Designing a minibinder against a GntR family regulator

The target is a DNA-binding transcriptional regulator of the GntR family from Micromonosporaceae, possibly just one domain of the full protein. Its site spans helices, loops and a short stretch of strand, and the binder is a 90-residue miniprotein.

Target sequence: MPIPHTAREIEADLTRRIAAGEFRPGARLPTYDALAEEYGSARRTVARAVDALKARGLVVGVPGSGTYVAE

Starting binder sequence: SSRLYEELKGLPKEALEEILEIYEEYDESEDDSDEALMEAGFKIIDILEKSGNKYLVSYVLNQLKAALNGNSNGFYDFRDVVKAVLKEMQ

Predicted starting complex, target first:
């Protein structure tokens, strides 16, 4: 069985995917639940990873709309 | 939303702090079950019901339902707005 990704690994991988242009500025990220499924991790682990991306200014949460790559 | 932010500003600081403690306890648990999510959500709703704010109760109930159906973004959005309101109070 694969080991679930840690919050640090998810943060690093999402950073790489944003830098590679998979998600352009202003694009919406998948939901926390979809990301949790992708990385084999709990929702709270994804939430911690996304919190780190927000703190770095790479993404912004828009309540009721989603999480977006920062401009 | 600005409505959510304004409604939360109407709560006592202590209530907002209790809500954040519930999220922290949920996050620190290793229980990823729907039961744990529901328990956290209804603890928050209980606090909001004591405030008499029907808008906030309905908001959290809807986000809890969405989370149980695979969209947890709103549940965490609520936490983030609570944090923002507390930051303004202090």
């Amino acid at each position: 069985m694969p080991i679930p990704h840690t919050a640090r690994e998810i943060e690093a991988d999402l950073t790489r995917r944003i830098a590679a242009g998979e998600f352009r500025p202003g694009a919406r990220l998948p939901t926390y639940d979809a990301l949790a499924e992708e990385y084999g991790s709990a929702r709270r682990t994804v939430a911690r990873a996304v919190d780190a991306l927000k703190a770095r200014g790479l993404v912004v949460g828009v309540p009721g709309s989603g999480t977006y790559v920062a401009e | 939303s600005s409505r959510l932010y304004e409604e939360l500003k109407g709560l006592p600081k202590e209530a907002l702090e209790e809500i954040l403690e519930i999220y922290e306890e949920y996050d620190e648990s290793e229980d990823d079950s729907d039961e744990a999510l529901m328990e956290a959500g209804f603890k928050i709703i209980d606090i909001l019901e004591k405030s008499g704010n029907k808008y906030l109760v309905s908001y959290v109930l809807n986000q809890l339902k969405a989370a149980l159906n695979g969209n947890s973004n709103g549940f965490y959005d609520f936490r983030d707005v609570v944090k923002a309101v507390l930051k303004e109070m202090q």

The target's helices contribute Y32, D33, R43, R44, A47, D51 and K54 to the site, its loops add R28, T31, S41, A42, P63 and G64, and a strand supplies T67. All structures and outcomes here are computed, and none has been checked by experiment. Substitutions are always in the binder, and each mutant is compared with its parent, the best design up to that point.

1. What does S72H/Y76F/D77N do in helix 5? It underperforms in silico and is dropped. In the parent, S72 hydrogen bonds to target D33, Y76 rests against target Y32 and A47, and D77 meets target P63 and the G64 backbone. The mutant cannot be placed reliably, and the three substitutions cannot be judged separately.

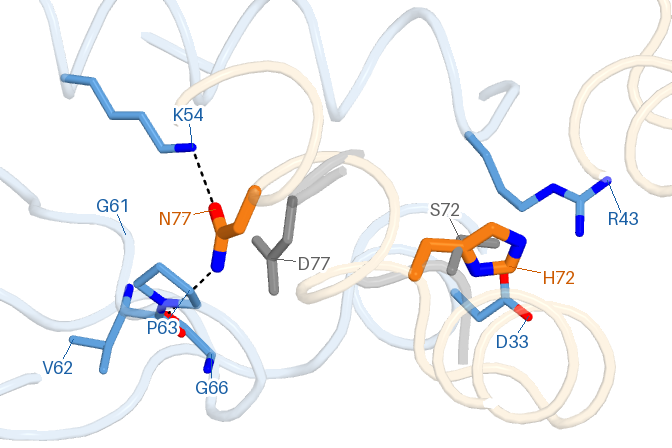
S72H and D77N near target D33, R43, K54 and P63, with old side chains in gray, new ones in orange and target residues in blue. These views use one predicted model apiece and draw its polar contacts as dashes; a bond that most other predictions lack is treated as absent in the text.

2. Does D27E, a longer acid in helix 2, matter? The calculation sees little difference, so the parent stays. Binder D27's salt bridge to target R48 gives way to a faint contact with R44, while binder D32 and D34 gain contacts with target R43. These changes may offset each other.

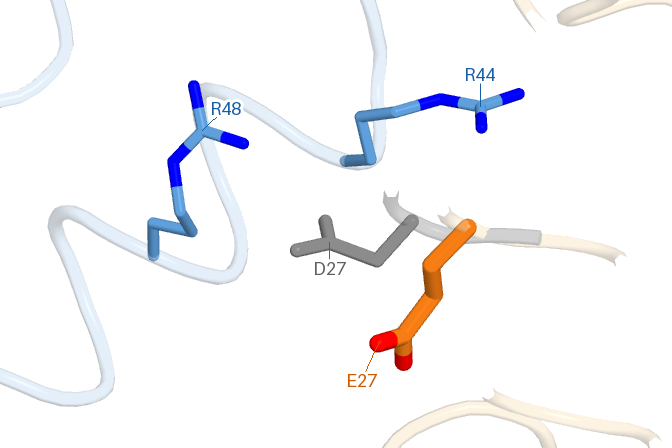
D27E beside target R44 and R48.

3. What if N71D/D77N moves a negative charge from helix 5 to the preceding loop? The pair is computed to be unfavorable and is discarded. The parent's N71 grazes target T31 and D33, and its D77 hydrogen bonds to the backbone of target G64. Repulsion between the new acid and target D33 is possible, but there is no dependable pose to confirm it.

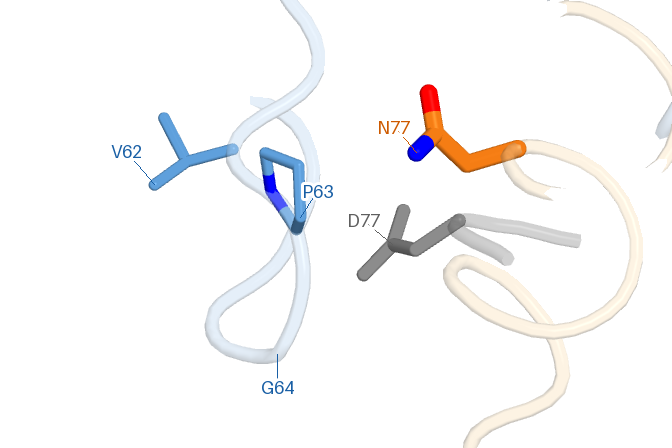
D77N beside target V62, P63 and G64.

4. How does L37I in helix 3 fare? It outperforms the parent in silico by a wide margin and is carried forward. Either side chain only brushes target R43, so direct contact does not explain the gain. Elsewhere, binder Y26 and D27 engage target R44, while binder D77 and V81 release the target's P63/G64 loop. The β-branched isoleucine may adjust how the binder's helices pack and meet the site.

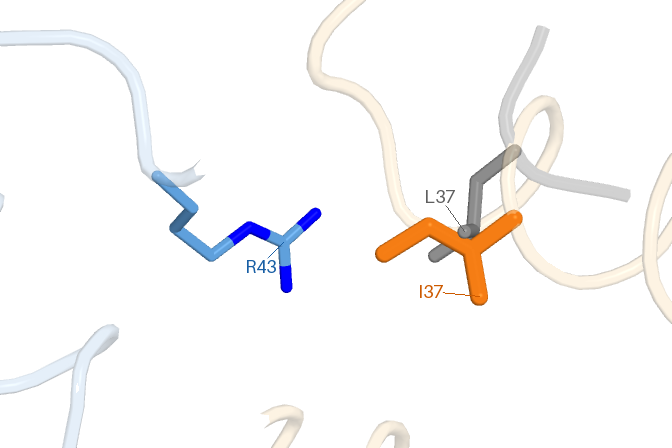
L37I near target R43.

5. What comes of two charge reversals, E30K/E49K? The mutant is predicted to bind more tightly and becomes the parent. Binder loop position 30 stays at the fringe of target R44, and position 49 in helix 3 has no lasting target contact. Binder D77 now lies against target Y32, but the contacts offer no clear cause, and neither lysine can be credited alone.

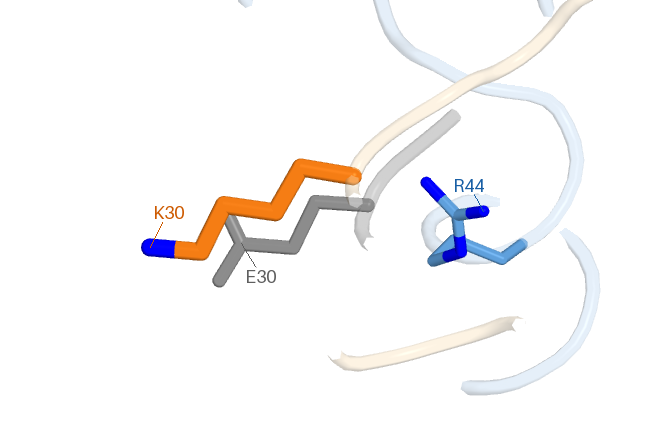
E30K near target R44.

6. What does the larger ring of Y59W do in helix 4? It is favored by the calculation and kept. Tyrosine hardly reaches target P63, whereas tryptophan packs against it, and binder D77 and V81 return to that proline as D77 gives up packing with target Y32. Proline rings pair well with aromatic faces, so the broader indole probably covers this patch better.

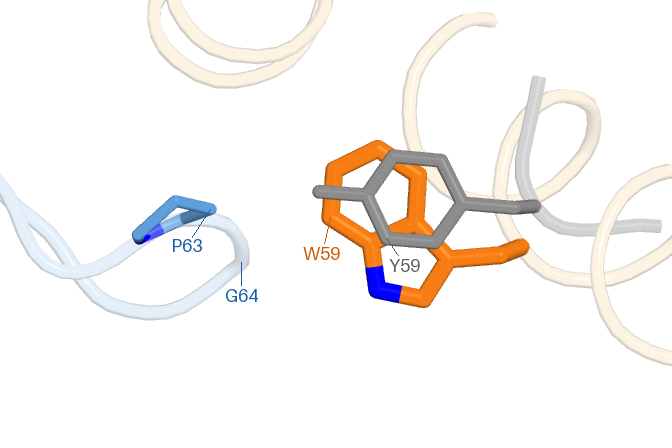
Y59W beside target P63 and G64.

7. How is the more hydrophobic K30M/D77F received? It is computed to be strongly unfavorable, and the parent stands. Loop position 30 remains marginal. The parent's D77 hydrogen bonds to target Y32 and forms a salt bridge with K54, but phenylalanine retains only the P63 contact. Binder N73 and V81 also lose packing. The missing polar bonds are a likely cause, though D77F is not tested alone.

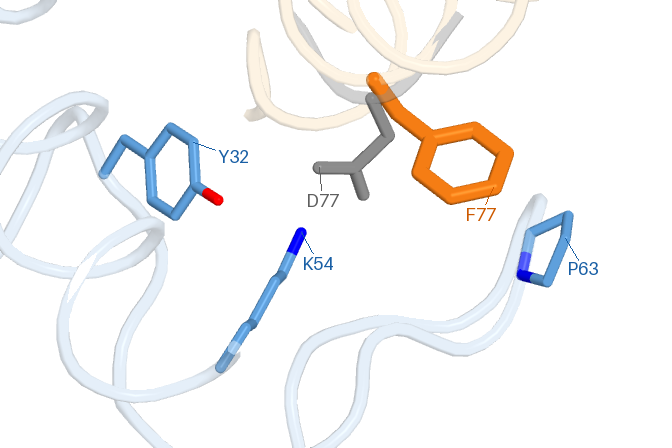
D77F among target Y32, K54 and P63.

8. Does Y26H in helix 2 change anything? The mutant is about level with the parent in silico and is not adopted. Histidine loses tyrosine's packing and backbone hydrogen bond with target R44, and binder D27 and D31 lose polar bonds to that arginine. New packing by binder D27, D32 and D77 may compensate.

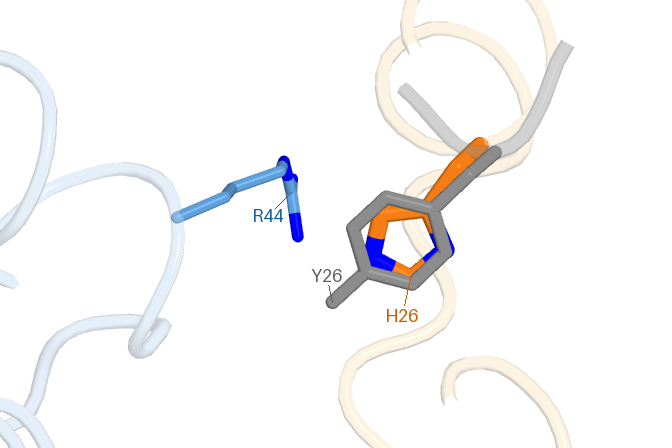
Y26H near target R44.

9. What happens when S72A removes a hydroxyl from helix 5? Binding is predicted to be weaker, so serine stays. Alanine keeps the backbone hydrogen bond to target D33 and touches target R43, but cannot make the side-chain bond to D33. Binder G70 also loses its backbone bond to target T31. The hydroxyl appears to be worth more than the added packing.

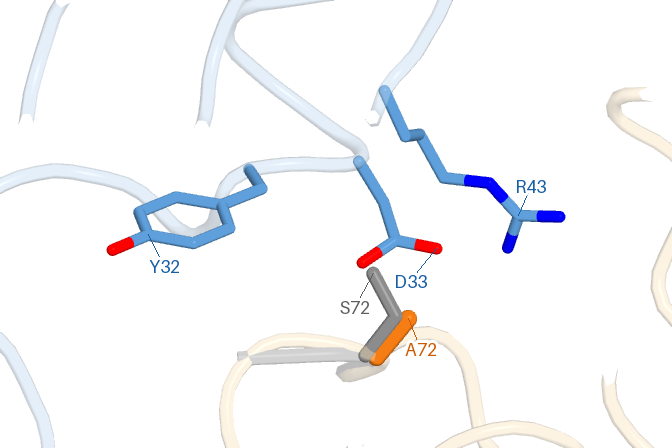
S72A among target Y32, D33 and R43.

10. What follows from changing three aspartates with D27N/D31E/D80N? The mutant outperforms its parent in silico and replaces it. In helix 2, N27 trades a salt bridge with target R44 for a hydrogen bond, and loop residue E31 keeps its backbone bond to R44. In helix 5, D80 paired with target K54 but sat close to the acidic D51, to which N80 instead hydrogen bonds. Relief of that repulsion is a plausible reason, although D80N is not isolated.

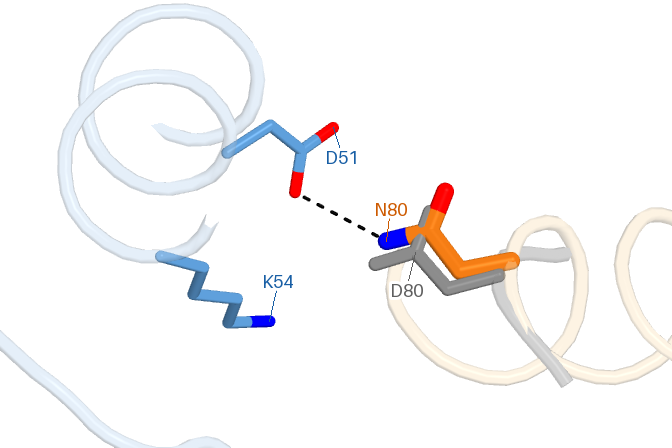
D80N beside target D51 and K54.

11. Where does K30R/D77H lead? It is heavily disfavored by the calculation and set aside. The parent's loop residue K30 bonds to target R44 through its backbone, which arginine could also do. Histidine, however, cannot replace the salt bridge from binder D77 to target K54. That makes it the likelier cause, but no trustworthy pose is available.

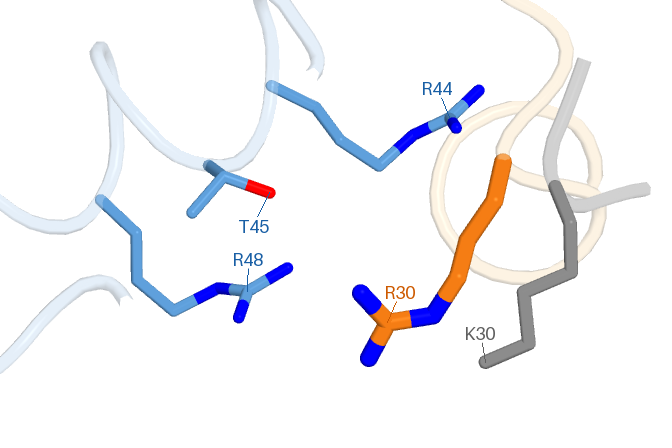
K30R overlaid on the parent's pose, near target R44, T45 and R48.

12. What does reverting one loop residue with E31D show? The change is computed to be neutral, and the parent keeps E31. Both acids hydrogen bond to target R44 through the backbone, so side-chain length seems unimportant. This suggests that the gain in mutant 10 comes from D27N, D80N or both.

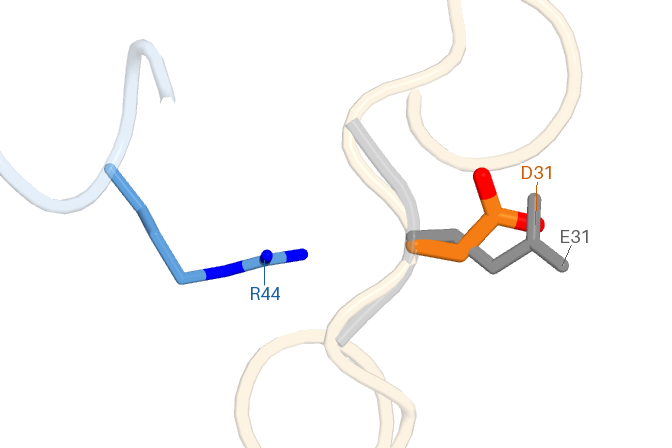
E31D beside target R44.

13. How does N73D in helix 5 compare? Predicted binding is essentially unchanged, and asparagine is retained. Aspartate preserves the packing against target T31 and Y32 and the hydrogen bond to the Y32 backbone. Its charge lies near target D33 at no evident net cost, so shape and a hydrogen-bond acceptor may be what count.

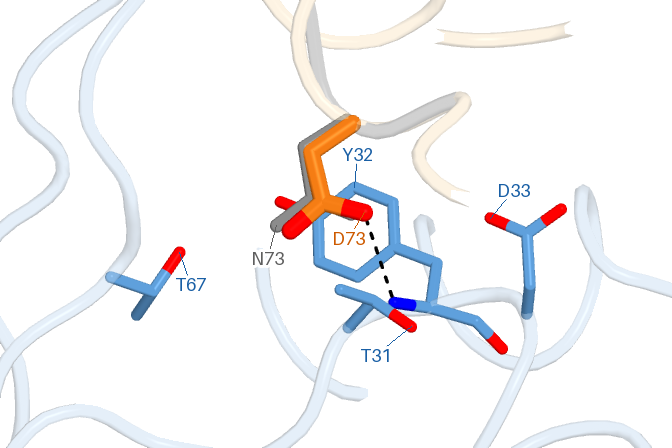
N73D among target T31, Y32, D33 and T67.

14. What is the effect of Y76R/V81T, both in helix 5? The mutant underperforms badly in silico and is rejected. The parent's Y76 nestles among target Y32, R43, R44 and A47, and its V81 leans on target P63. Arginine would bring positive charge near two target arginines, and threonine would put a hydroxyl into a nonpolar contact. Either could hurt, and the mutant's placement is uncertain.

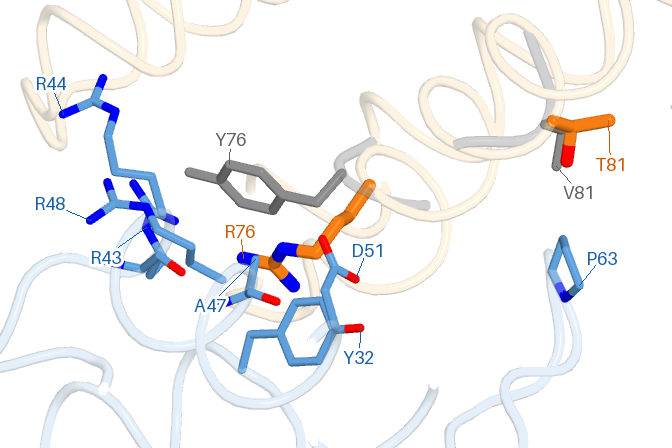
Y76R/V81T overlaid on the parent's pose, with target Y32, R43, R44, A47 and P63.

15. And what about Y76M alone? This mutant is predicted to bind far more weakly, so tyrosine remains. Methionine holds none of the ring's contacts steadily, the binder shifts, and binder N27 and D32 lose contacts with target R44 and R43, respectively. A flexible hydrophobic chain apparently cannot stand in for tyrosine as an anchor.

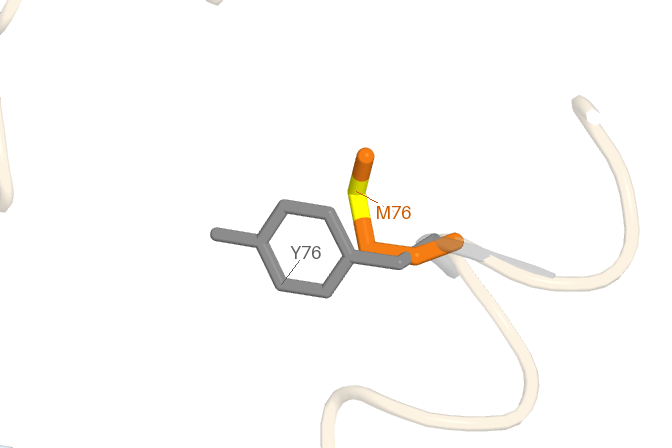
Y76M with the parent binder overlaid on the new pose, where no target residue is near enough to be drawn.

16. How does S29Y/E31D turn out? The calculation strongly disfavors it, and it is not kept. Binder S29, at the end of helix 2, only skims target R44. Since E31D alone is neutral in the same parent, the tyrosine is the probable cause. Its bulk may crowd the target helix bearing R44, though no reliable pose shows this.

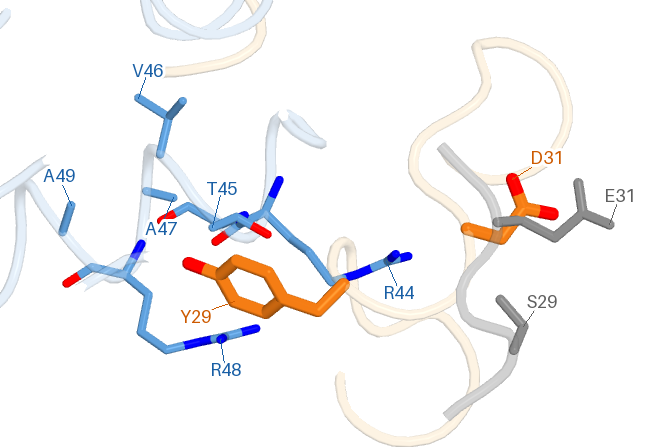
S29Y/E31D overlaid on the parent's pose, along target residues R44 to A49.

17. What does D32N/S33D/D77S do? It is computed to be highly unfavorable, leaving the parent in place. Binder loop residue D32 packs against target A42 and R43 and forms a salt bridge with R43, which binder S33 scarcely reaches. The mutant removes that acid along with D77, the partner of target K54. The new aspartate evidently does not rescue it, but with no credible pose and three substitutions, blame cannot be assigned.

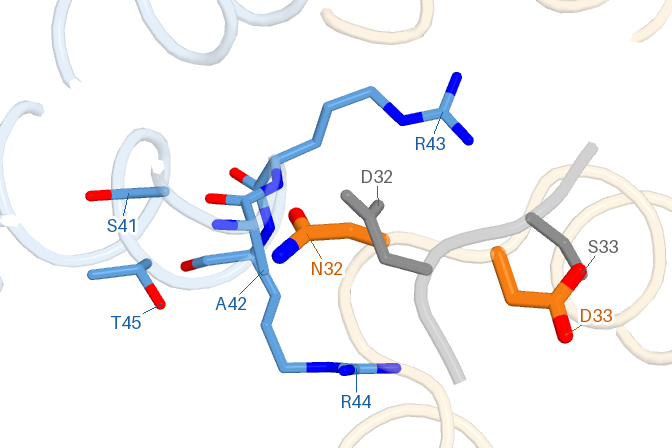
D32N and S33D overlaid on the parent's pose, near target A42, R43 and R44.

18. What results from Y26Q/S72M/N80R? It underperforms greatly in silico and is dropped. In the parent, these positions meet target R44, D33 and D51, respectively. Methionine lacks serine's hydroxyl, and arginine could be repelled by target K54 even if it reached D51. Both ideas are tentative, because the substitutions come together and the complex is not modelled with confidence.

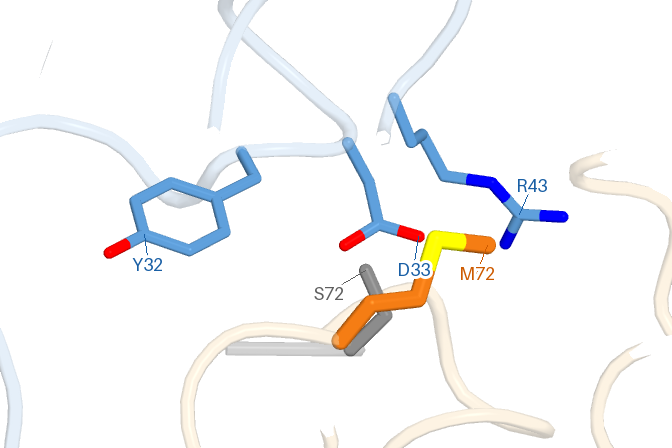
S72M among target Y32, D33 and R43.

The best design overall is mutant 10, which carries D27N/E30K/D31E/L37I/E49K/Y59W/D80N. It is predicted to bind much more tightly than the starting design, and its interface is modelled with confidence.

Final binder sequence: SSRLYEELKGLPKEALEEILEIYEEYNESKEDSDEAIMEAGFKIIDILKKSGNKYLVSWVLNQLKAALNGNSNGFYDFRNVVKAVLKEMQ

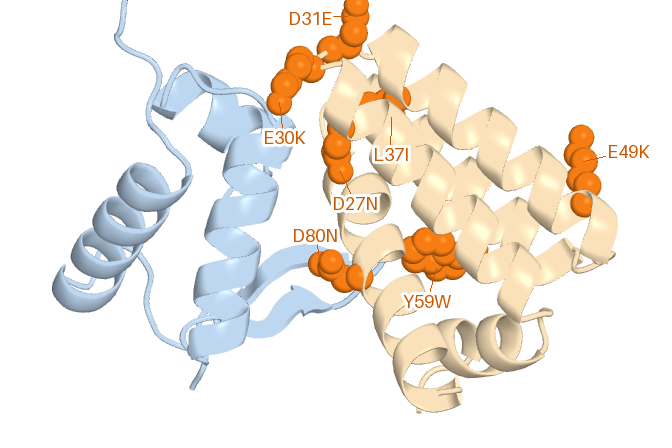
The final complex, with the target in pale blue, the binder in pale orange and side chains that differ from the start as orange spheres.

What does this target want from a binder? The predictions favor an interface centered on helix 5, with tyrosine at 76 seated among target Y32, R43, R44 and A47. Around it they favor a small hydroxyl at 72 for target D33, asparagine or aspartate at 73 for the target's Y32 backbone, and aspartate at 77 for target Y32 and K54. A neutral amide at 80 appears to suit target D51. Target P63 is covered by tryptophan at 59, with valine at 81 alongside.

Toward the target's arginines, the favored design offers binder D32 and D34 as acids for R43, and holds R44 largely through backbone hydrogen bonds from positions 26, 30 and 31, plus the N27 side chain. Positions 26, 27 and 31 tolerate some variation. Isoleucine at 37 is strongly favored over leucine despite having almost no target contact.

The predictions argue against replacing Y76 with methionine, removing the S72 hydroxyl or adding a bulky ring at 29. Every mutant that replaces D77 also fares worse, although each carries other substitutions too.